Scientist: The target is 4a-hydroxytetrahydrobiopterin dehydratase from Oceanospirillales: MSQCLEETALQTALAAMPGWEHLLVDGADAIGKCWHFADFAGAFRMAEQVAALAEERNHHPRMTVDWGKLTILWWSHEAGGVTSADLQMAQGCDAISG

The starting nanobody is: QVQLVESGGGLAKPGGSLRLSCVATGTVSSIFAMGWYRQAPGKDRELVAEIFVKGWIFYADSVKGRFTISRDDAKNAVYLQMSDLKSEDTAVYYCNILDRVSRSSTTYFGAYWGQGTRVTVSS

Structure prediction before any mutation:
């Protein structure tokens, strides 16, 4: 069972993950990052790939698709914060975006 | 069809080292990620390390600084160099490959798993 990372562990992990920031979603610790694109279609195409990865790994983010922008937030609802699974998925997003 | 062959497990003493290897054979489209999971008796399988396309790497906190993952794309192989082994590292280690198949508007990921290689760390 995954447990929330302690604050020091979370900050250490984020130092190695460019563009990912610690934030709160409905009172729970989460991590988030934005990507920029030339248009809506580009943002949506990345979101589709992230969705496919999320289905395979059975761990899902909040995604917001705007014109030219994709925002992705990770946290583990049952744990009430950020777990190692969230960090793994975040790195998968970076691999998708290139 | 893809088959994964793991090797390198065995018995080690605390502080010792082992190197796990995993080679994929068969038809692979585009390997997106390769990694190692482990499962100790009575526990859930956990991610140990994963290396993604373009070189992104994840390590579980419990193994950072002690384990190093690497991949050889020419051989479709992934390796785990385990150093400073502890009794808590005792588990069956499973190789995992995530293959990405994309068609114009649809992406799929297919996961392949090895049969596992046992690592035992004891005095």
């Amino acid at each position: 069972m995954s447990q929330c990372l302690e604050e020091t562990a979370l900050q250490t992990a984020l130092a190695a993950m460019p563009g990912w920031e610690h934030l709160l979603v409905d009172g729970a610790d989460a991590i988030g990052k934005c990507w920029h694109f030339a248009d809506f279609a580009g943002a949506f195409r990345m979101a589709e790939q992230v969705a496919a990865l999320a289905e395979e790994r059975n761990h899902h983010p909040r995604m917001t698709v705007d014109w030219g922008k994709l925002t992705i937030l990770w946290w583990s609802h049952e744990a009430g914060g950020v777990t190692s699974a969230d960090l793994q998925m975040a790195q998968g997003c970076d691999a998708i975006s290139g | 069809q893809v088959q994964l062959v793991e090797s390198g497990g065995g018995l080690a003493k605390p502080g010792g080292s082992l190197r796990l290897s995993c080679v994929a054979t068969g038809t692979v489209s585009s390997i997106f990620a390769m990694g190692w999971y482990r499962q100790a008796p009575g526990k859930d399988r956990e991610l140990v390390a994963e290396i993604f396309v373009k070189g992104w790497i994840f390590y579980a906190d419990s193994v950072k600084g002690r384990f190093t993952i690497s991949r050889d794309d020419a051989k479709n192989a992934v390796y785990l160099q385990m150093s400073d082994l502890k009794s808590e590292d005792t588990a069956v280690y499973y190789c995992n490959i995530l293959d990405r198949v994309s068609r114009s508007s649809t992406t799929y990921f297919g996961a392949y798993w090895g049969q596992g290689t046992r690592v035992t760390v004891s005095s």

Where do they meet?

Colleague: Mainly on two helical stretches of the target, Q49 to R57 and S84 to I96. The nanobody's CDR3 covers the first, CDR2 covers the second, and F32 in CDR1 touches both. Numbering runs sequentially along each chain, without an antibody scheme. All structures and binding outcomes here are computer predictions, not measurements.

Scientist: Is the design with E50A and S104D a weaker or stronger partner for the target?

Colleague: Much weaker, the predictions suggest, with no reliable pose. E50 in CDR2 forms a salt bridge with target R57 and a hydrogen bond with target Q88, and alanine can make neither. That is the likelier cause, since binder S104 has no steady contact, but the replacements are not separated.

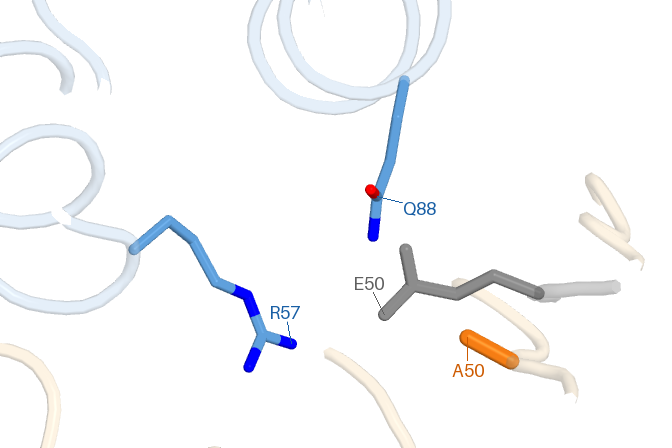
E50A is shown near target R57 and Q88, with the old side chain gray, the new one orange and target residues blue. Here and below, any dashes link polar atoms that lie close in one sampled model; some don't hold up in repeat predictions, and the text doesn't count them.

Scientist: Would F52H with S104N help or hurt the interaction?

Colleague: Hurt badly, in the model, which settles on no pose. The binder's F52 lies against target Q91, G92 and A95. Glycine and alanine leave a shallow, nonpolar patch on the helix that may suit phenylalanine better than polar histidine, though S104N could contribute.

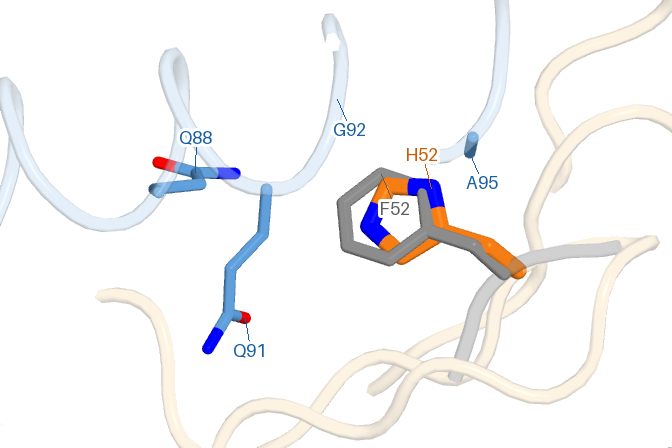
F52H is shown with target Q88, Q91, G92 and A95.

Scientist: Is F32W plus E50W harmful or helpful?

Colleague: Very harmful by prediction, again without a dependable pose. F32 rests among target L53, G92, A95 and I96, where tryptophan may be too large. E50W also removes the charge that pairs with target R57, so either could be responsible.

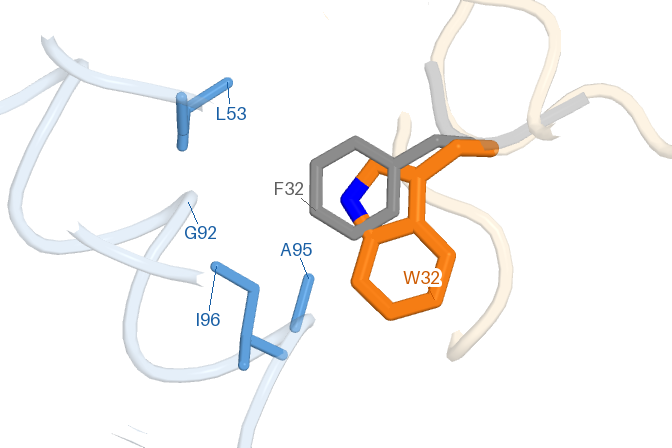
F32W, with the variant laid onto the earlier design's pose, is shown beside target L53, G92, A95 and I96.

Scientist: Is binding preserved, improved or reduced following T107P?

Colleague: Predicted binding is reduced, and the pose becomes uncertain. T107 in CDR3 touches target Q49 and hydrogen-bonds to target E48 through both backbone and side chain. Proline has no amide hydrogen or hydroxyl to donate, and it constrains the loop, which could explain the loss.

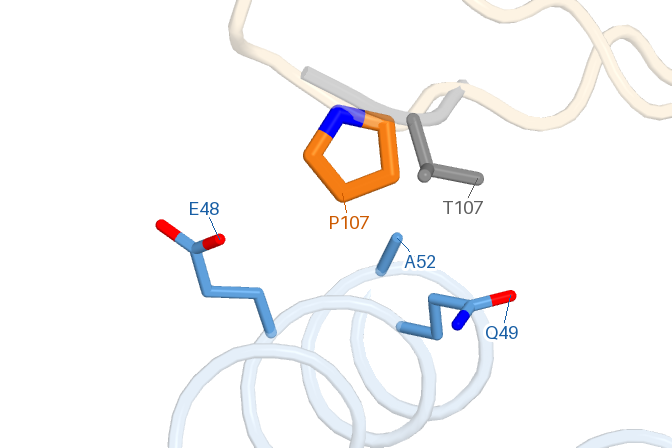
T107P is shown with target E48, Q49 and A52.

Scientist: Do F52M and F58L together make a weaker or stronger partner?

Colleague: Neither, as modelled. M52 keeps the phenylalanine's contacts and adds target Q88. L58, also in CDR2, stays on target L87 and Q88, trading S84 for Q91. Elsewhere, binder Y37 loses its hydrogen bond to target R57, and T107 loses some contacts. Nonpolar side chains without rings seem adequate here, but the starting design remains the running best.

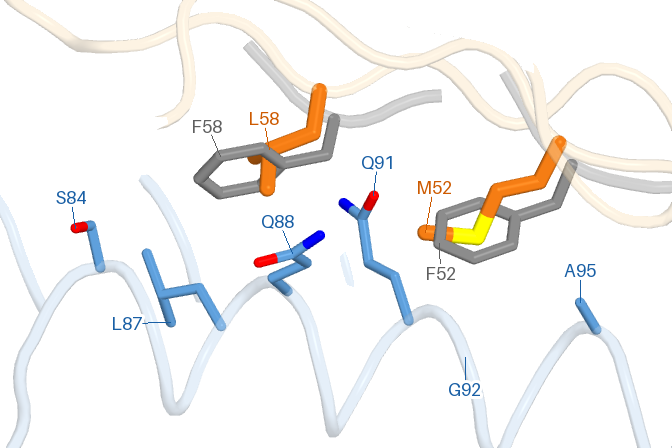
F52M and F58L are shown with target S84, L87, Q88, Q91, G92 and A95.

Scientist: Would F52S and L98M help or hurt?

Colleague: They are expected to hurt greatly, and no credible pose emerges. Serine is probably too small and polar to cover target G92 and A95. But L98 in CDR3, which leans on target E56 and R57, changes too, so the blame cannot be assigned.

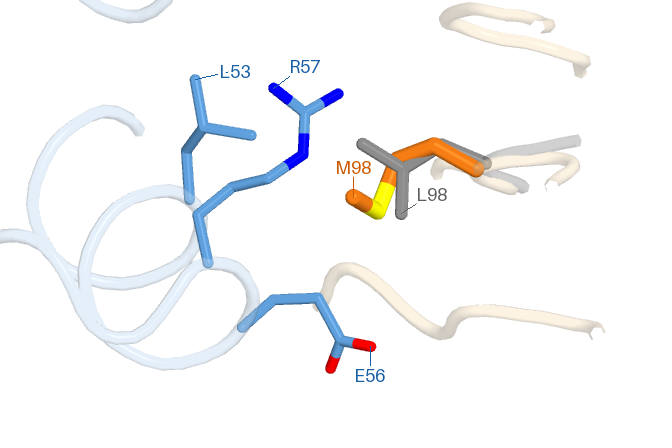
L98M is shown with target L53, E56 and R57.

Scientist: Are S105G and A111S harmful or helpful?

Colleague: Helpful, the model indicates. Both are in CDR3. Position 105 only grazes target E48 before and after, and S111 sits against target E56 as alanine did. A hydroxyl could suit that charged neighborhood, and glycine frees the loop, but the contacts don't explain the gain. Both carry forward into the running best.

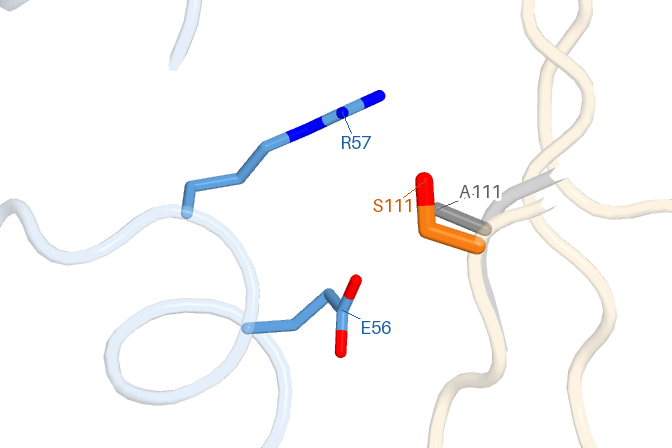
A111S is shown with target E56 and R57.

Scientist: And following W56N, is binding preserved, improved or reduced?

Colleague: Greatly improved, by prediction. The CDR2 tryptophan lies on target D94 and A95, whereas asparagine hydrogen-bonds to both the backbone and side chain of target Q91. Its neighbors adjust as well: binder I57 gains a backbone hydrogen bond to Q91, and binder K54 leaves target G98 to touch A95 and bond to the S97 backbone. Binder Y37 loses its bond to target R57. A compact amide seems to let the loop settle against the helix, and this becomes the running best.

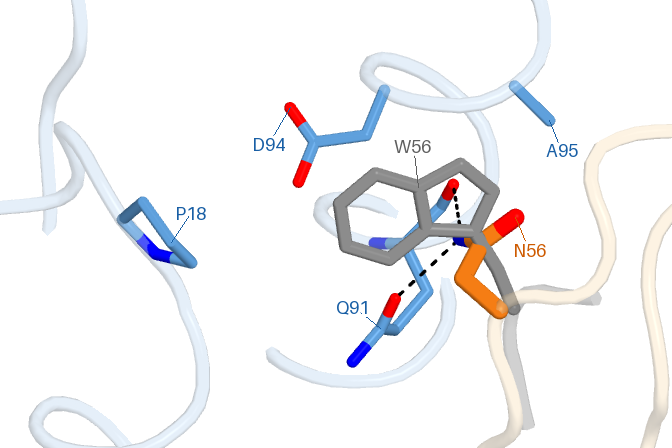
W56N is shown with target P18, Q91, D94 and A95.

Scientist: Is the K54T design a weaker or stronger partner?

Colleague: Weaker, the computation says. Threonine still touches target A95 but lacks lysine's hydrogen bond to the S97 backbone. Binder N56 also loses both bonds to target Q91, although Y37 regains target R57. Lysine's reach toward the end of the target chain may help hold CDR2 in place.

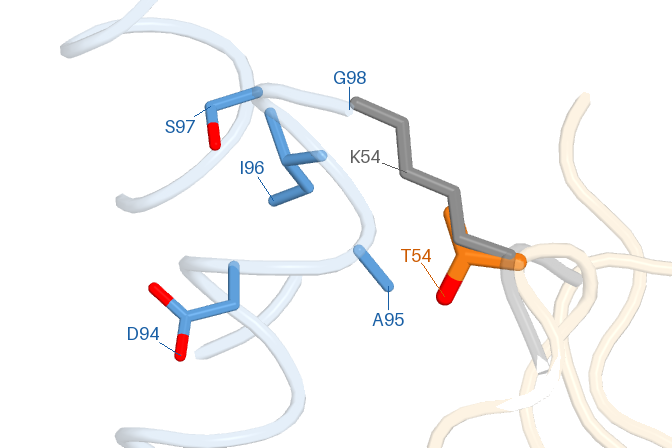
K54T is shown with target D94, A95, I96, S97 and G98.

Scientist: Would F52W help or hurt?

Colleague: Hurt a great deal, as predicted. Tryptophan keeps the old contacts, adds target L53 and Q88, and hydrogen-bonds to Q91. Yet binder F32 comes away from target L53 and G92, and binder N96 loses a hydrogen bond to target R57. The larger ring appears to gain its contacts by crowding out its neighbors.

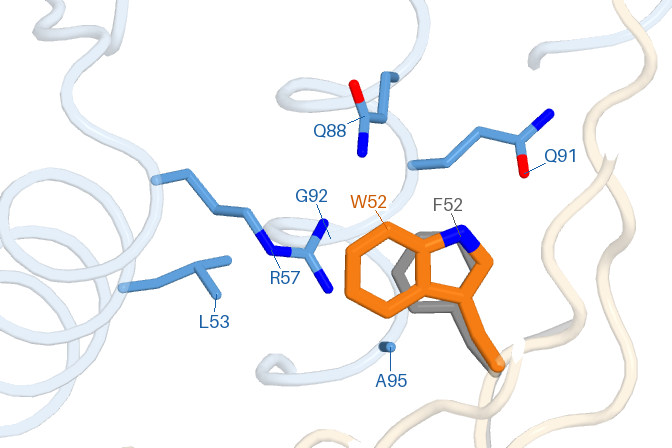
F52W is shown with target L53, R57, Q88, Q91, G92 and A95.

Scientist: What about F52G with F58Y, harmful or helpful?

Colleague: Severely harmful in the prediction, with no trustworthy pose. Glycine removes the side chain covering target G92 and A95, while tyrosine adds a hydroxyl to the ring lying on target S84, L87 and Q88. The gap at binder position 52 looks the likelier problem, but F58Y never appears alone.

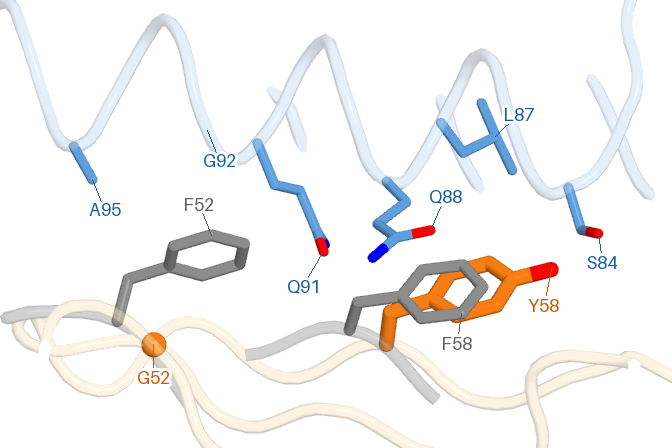
F58Y and F52G are shown with target S84, L87, Q88, Q91, G92 and A95.

Scientist: Is binding preserved, improved or reduced with K54S and R100L?

Colleague: Modelled binding is sharply reduced, and the pose is unresolved. Serine is probably too short to make lysine's bond to the target S97 backbone. R100 in CDR3 only brushes target Q49 and I96, but losing its charge may matter too.

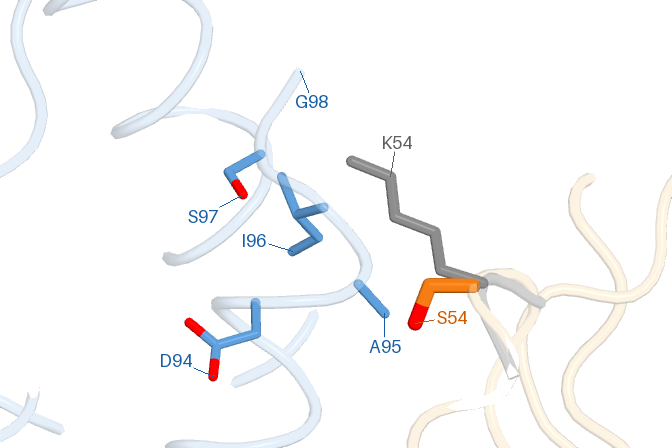
K54S, with the variant laid onto the earlier design's pose, is shown beside target D94, A95, I96, S97 and G98.

Scientist: Do N56T and S111N give a weaker or stronger partner?

Colleague: A weaker one is predicted. T56 touches target Q91 without asparagine's hydrogen bonds, and binder I57 loses its bond there too. N111 hydrogen-bonds to target E56, but the packing and backbone bond that S111 has in the running best are gone. Either change could count, though the broken Q91 network is a natural suspect.

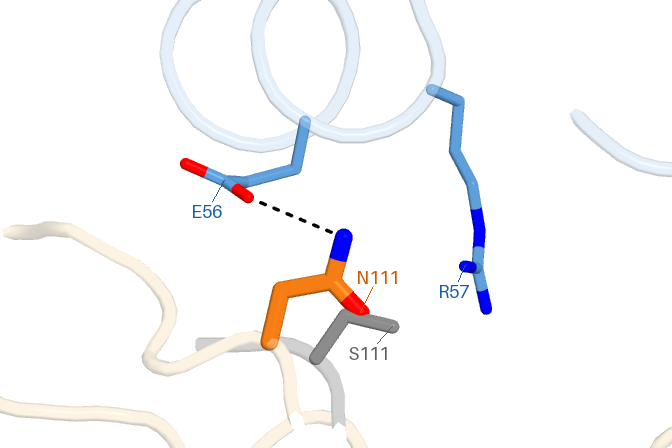
S111N is shown with target E56 and R57.

Scientist: Would F32E and T107H help or hurt?

Colleague: Hurt heavily, the model suggests. Glutamate only skims target A95 and I96, abandoning L53 and G92, and a charge is a poor match for that greasy patch. H107 keeps target Q49 but loses E48 and A52. Hydrogen bonds to target Q91 and R57 also disappear, and new contacts elsewhere evidently don't compensate.

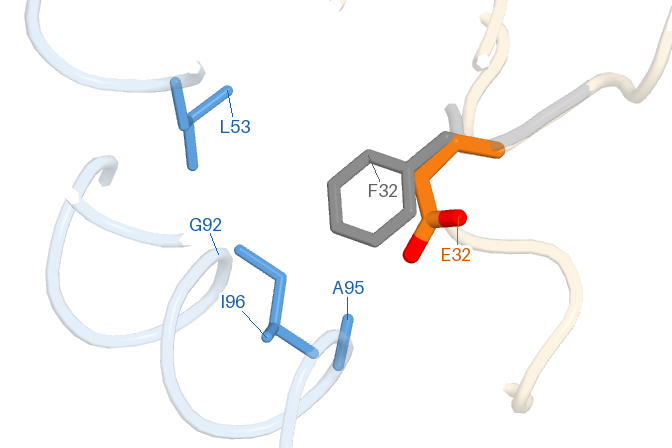
F32E is shown with target L53, G92, A95 and I96.

Scientist: Are T106R and G110K harmful or helpful?

Colleague: Helpful, by prediction. In CDR3, position 106 goes from grazing target E48 to no steady contact, and K110 stays marginal to target E56, like the glycine. Binder L98 even loses E56, and T107 loses target A52 and a bond to E48. The contacts don't account for the gain, although added positive charge near two glutamates might. Both replacements join the running best.

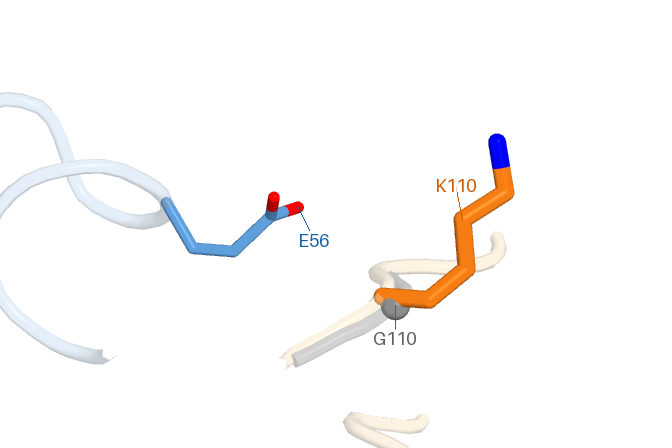
G110K is shown with target E56.

Scientist: Is binding preserved, improved or reduced when K54T comes with L98M?

Colleague: Greatly reduced, as computed. M98 spreads from target R57 onto L53 and E56, but binder S111 loses a hydrogen bond to R57. T54 again gives up the target S97 backbone, and binder N56 again loses its bonds to target Q91. The drop exceeds that for K54T alone, so methionine may add harm, though the running best has changed since then.

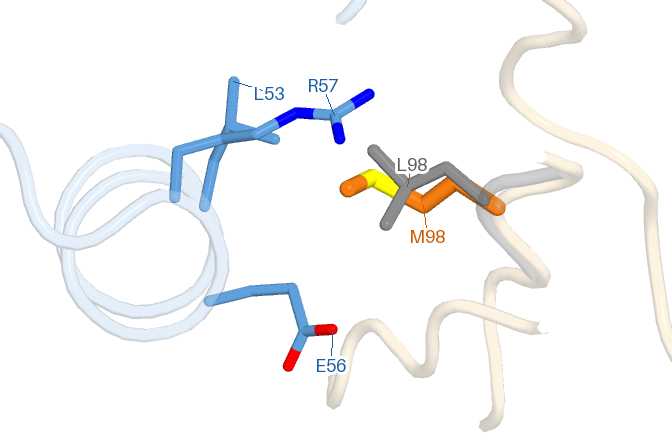
L98M is shown with target L53, E56 and R57.

Scientist: Is the design with K54N and I57T a weaker or stronger partner?

Colleague: Weaker, going by the model. N54 keeps target A95 but misses the S97 backbone, and binder N56 loses its bond to the target Q91 backbone. Binder position 57 has only slight contact with Q91 either way. CDR3 gains some contacts, but L98 and S111 let go of target R57. This fits a role for lysine, without clearing I57T.

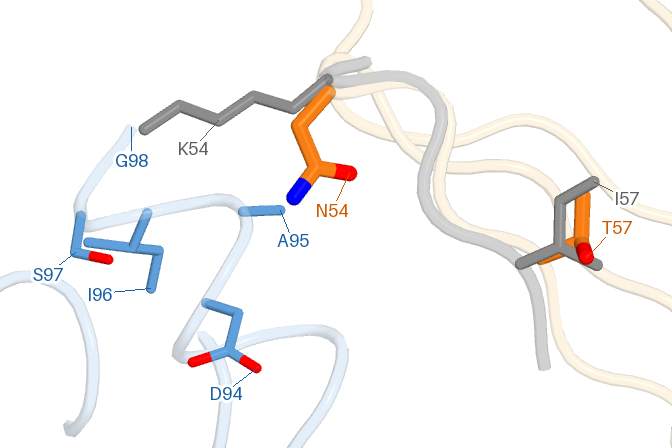
K54N and I57T are shown with target D94, A95, I96, S97 and G98.

Scientist: Would T107I and F109M help or hurt?

Colleague: They are predicted to hurt. I107 keeps target Q49 and gains a backbone hydrogen bond to E48, while M109 touches target A52, L53 and E56 just as phenylalanine does. The contacts leave the decline unexplained. Perhaps a flat ring covers this helix better than a flexible chain.

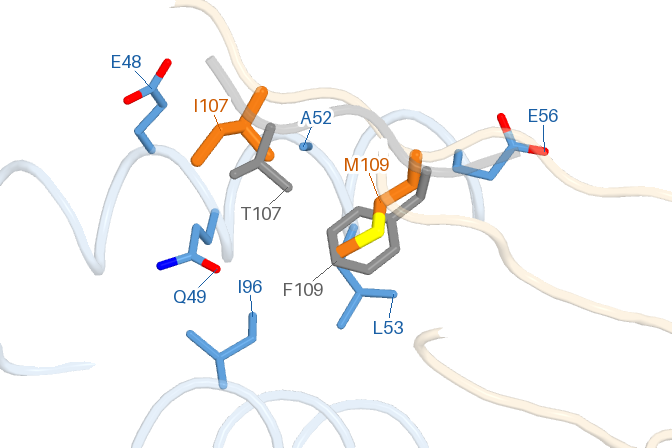
F109M and T107I are shown with target E48, Q49, A52, L53, E56 and I96.

Scientist: Is K54Y with F109M harmful or helpful?

Colleague: Harmful, the prediction says, despite a few added CDR3 contacts. Y54 lies on target A95 and G98 without the bond to the S97 backbone, so size alone seems no substitute for lysine's amino group. M109 again keeps the same partners. Both designs containing it fall behind, but neither isolates it.

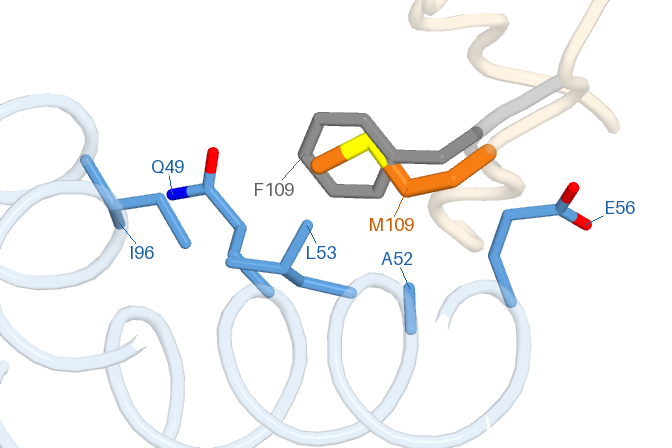
F109M is shown with target Q49, A52, L53, E56 and I96.

Scientist: Which design comes out best overall?

Colleague: The one carrying W56N, S105G, T106R, G110K and A111S, which has a confident modelled interface and is predicted to bind far better than the start: QVQLVESGGGLAKPGGSLRLSCVATGTVSSIFAMGWYRQAPGKDRELVAEIFVKGNIFYADSVKGRFTISRDDAKNAVYLQMSDLKSEDTAVYYCNILDRVSRSGRTYFKSYWGQGTRVTVSS

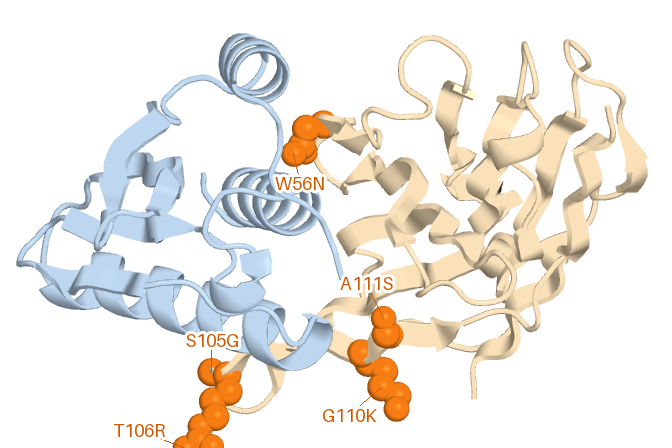
The whole final complex is shown with the target pale blue, the binder pale orange and the side chains that differ from the start as orange spheres.

Scientist: So what does this target want from a binder?

Colleague: The predictions favor a nonpolar center with well-placed polar groups around it. The binder's F32 and F52 cover the patch around target G92 and A95, F58 lies on target L87 and Q88, and F109 on target A52 and L53. Methionine at binder position 52 with leucine at 58 is tolerated.

Around that center, they favor the binder's compact N56 amide bonding to target Q91, the clearest single gain, and its long K54 reaching the target S97 backbone. Binder E50 supplies an acid for target R57, which binder N96, L98 and S111 also engage. In CDR3, S105G with A111S and T106R with G110K are favored, but only as pairs.

They argue against tryptophan at binder positions 52 and 56, proline at 107, and replacing K54. Less directly, because those replacements come with others, they disfavor small or polar residues at 52, a charge at 32, methionine at 98 or 109, and losing the acid at 50. Extra contacts alone are a poor guide, especially when they cost a neighbor its hold on the target.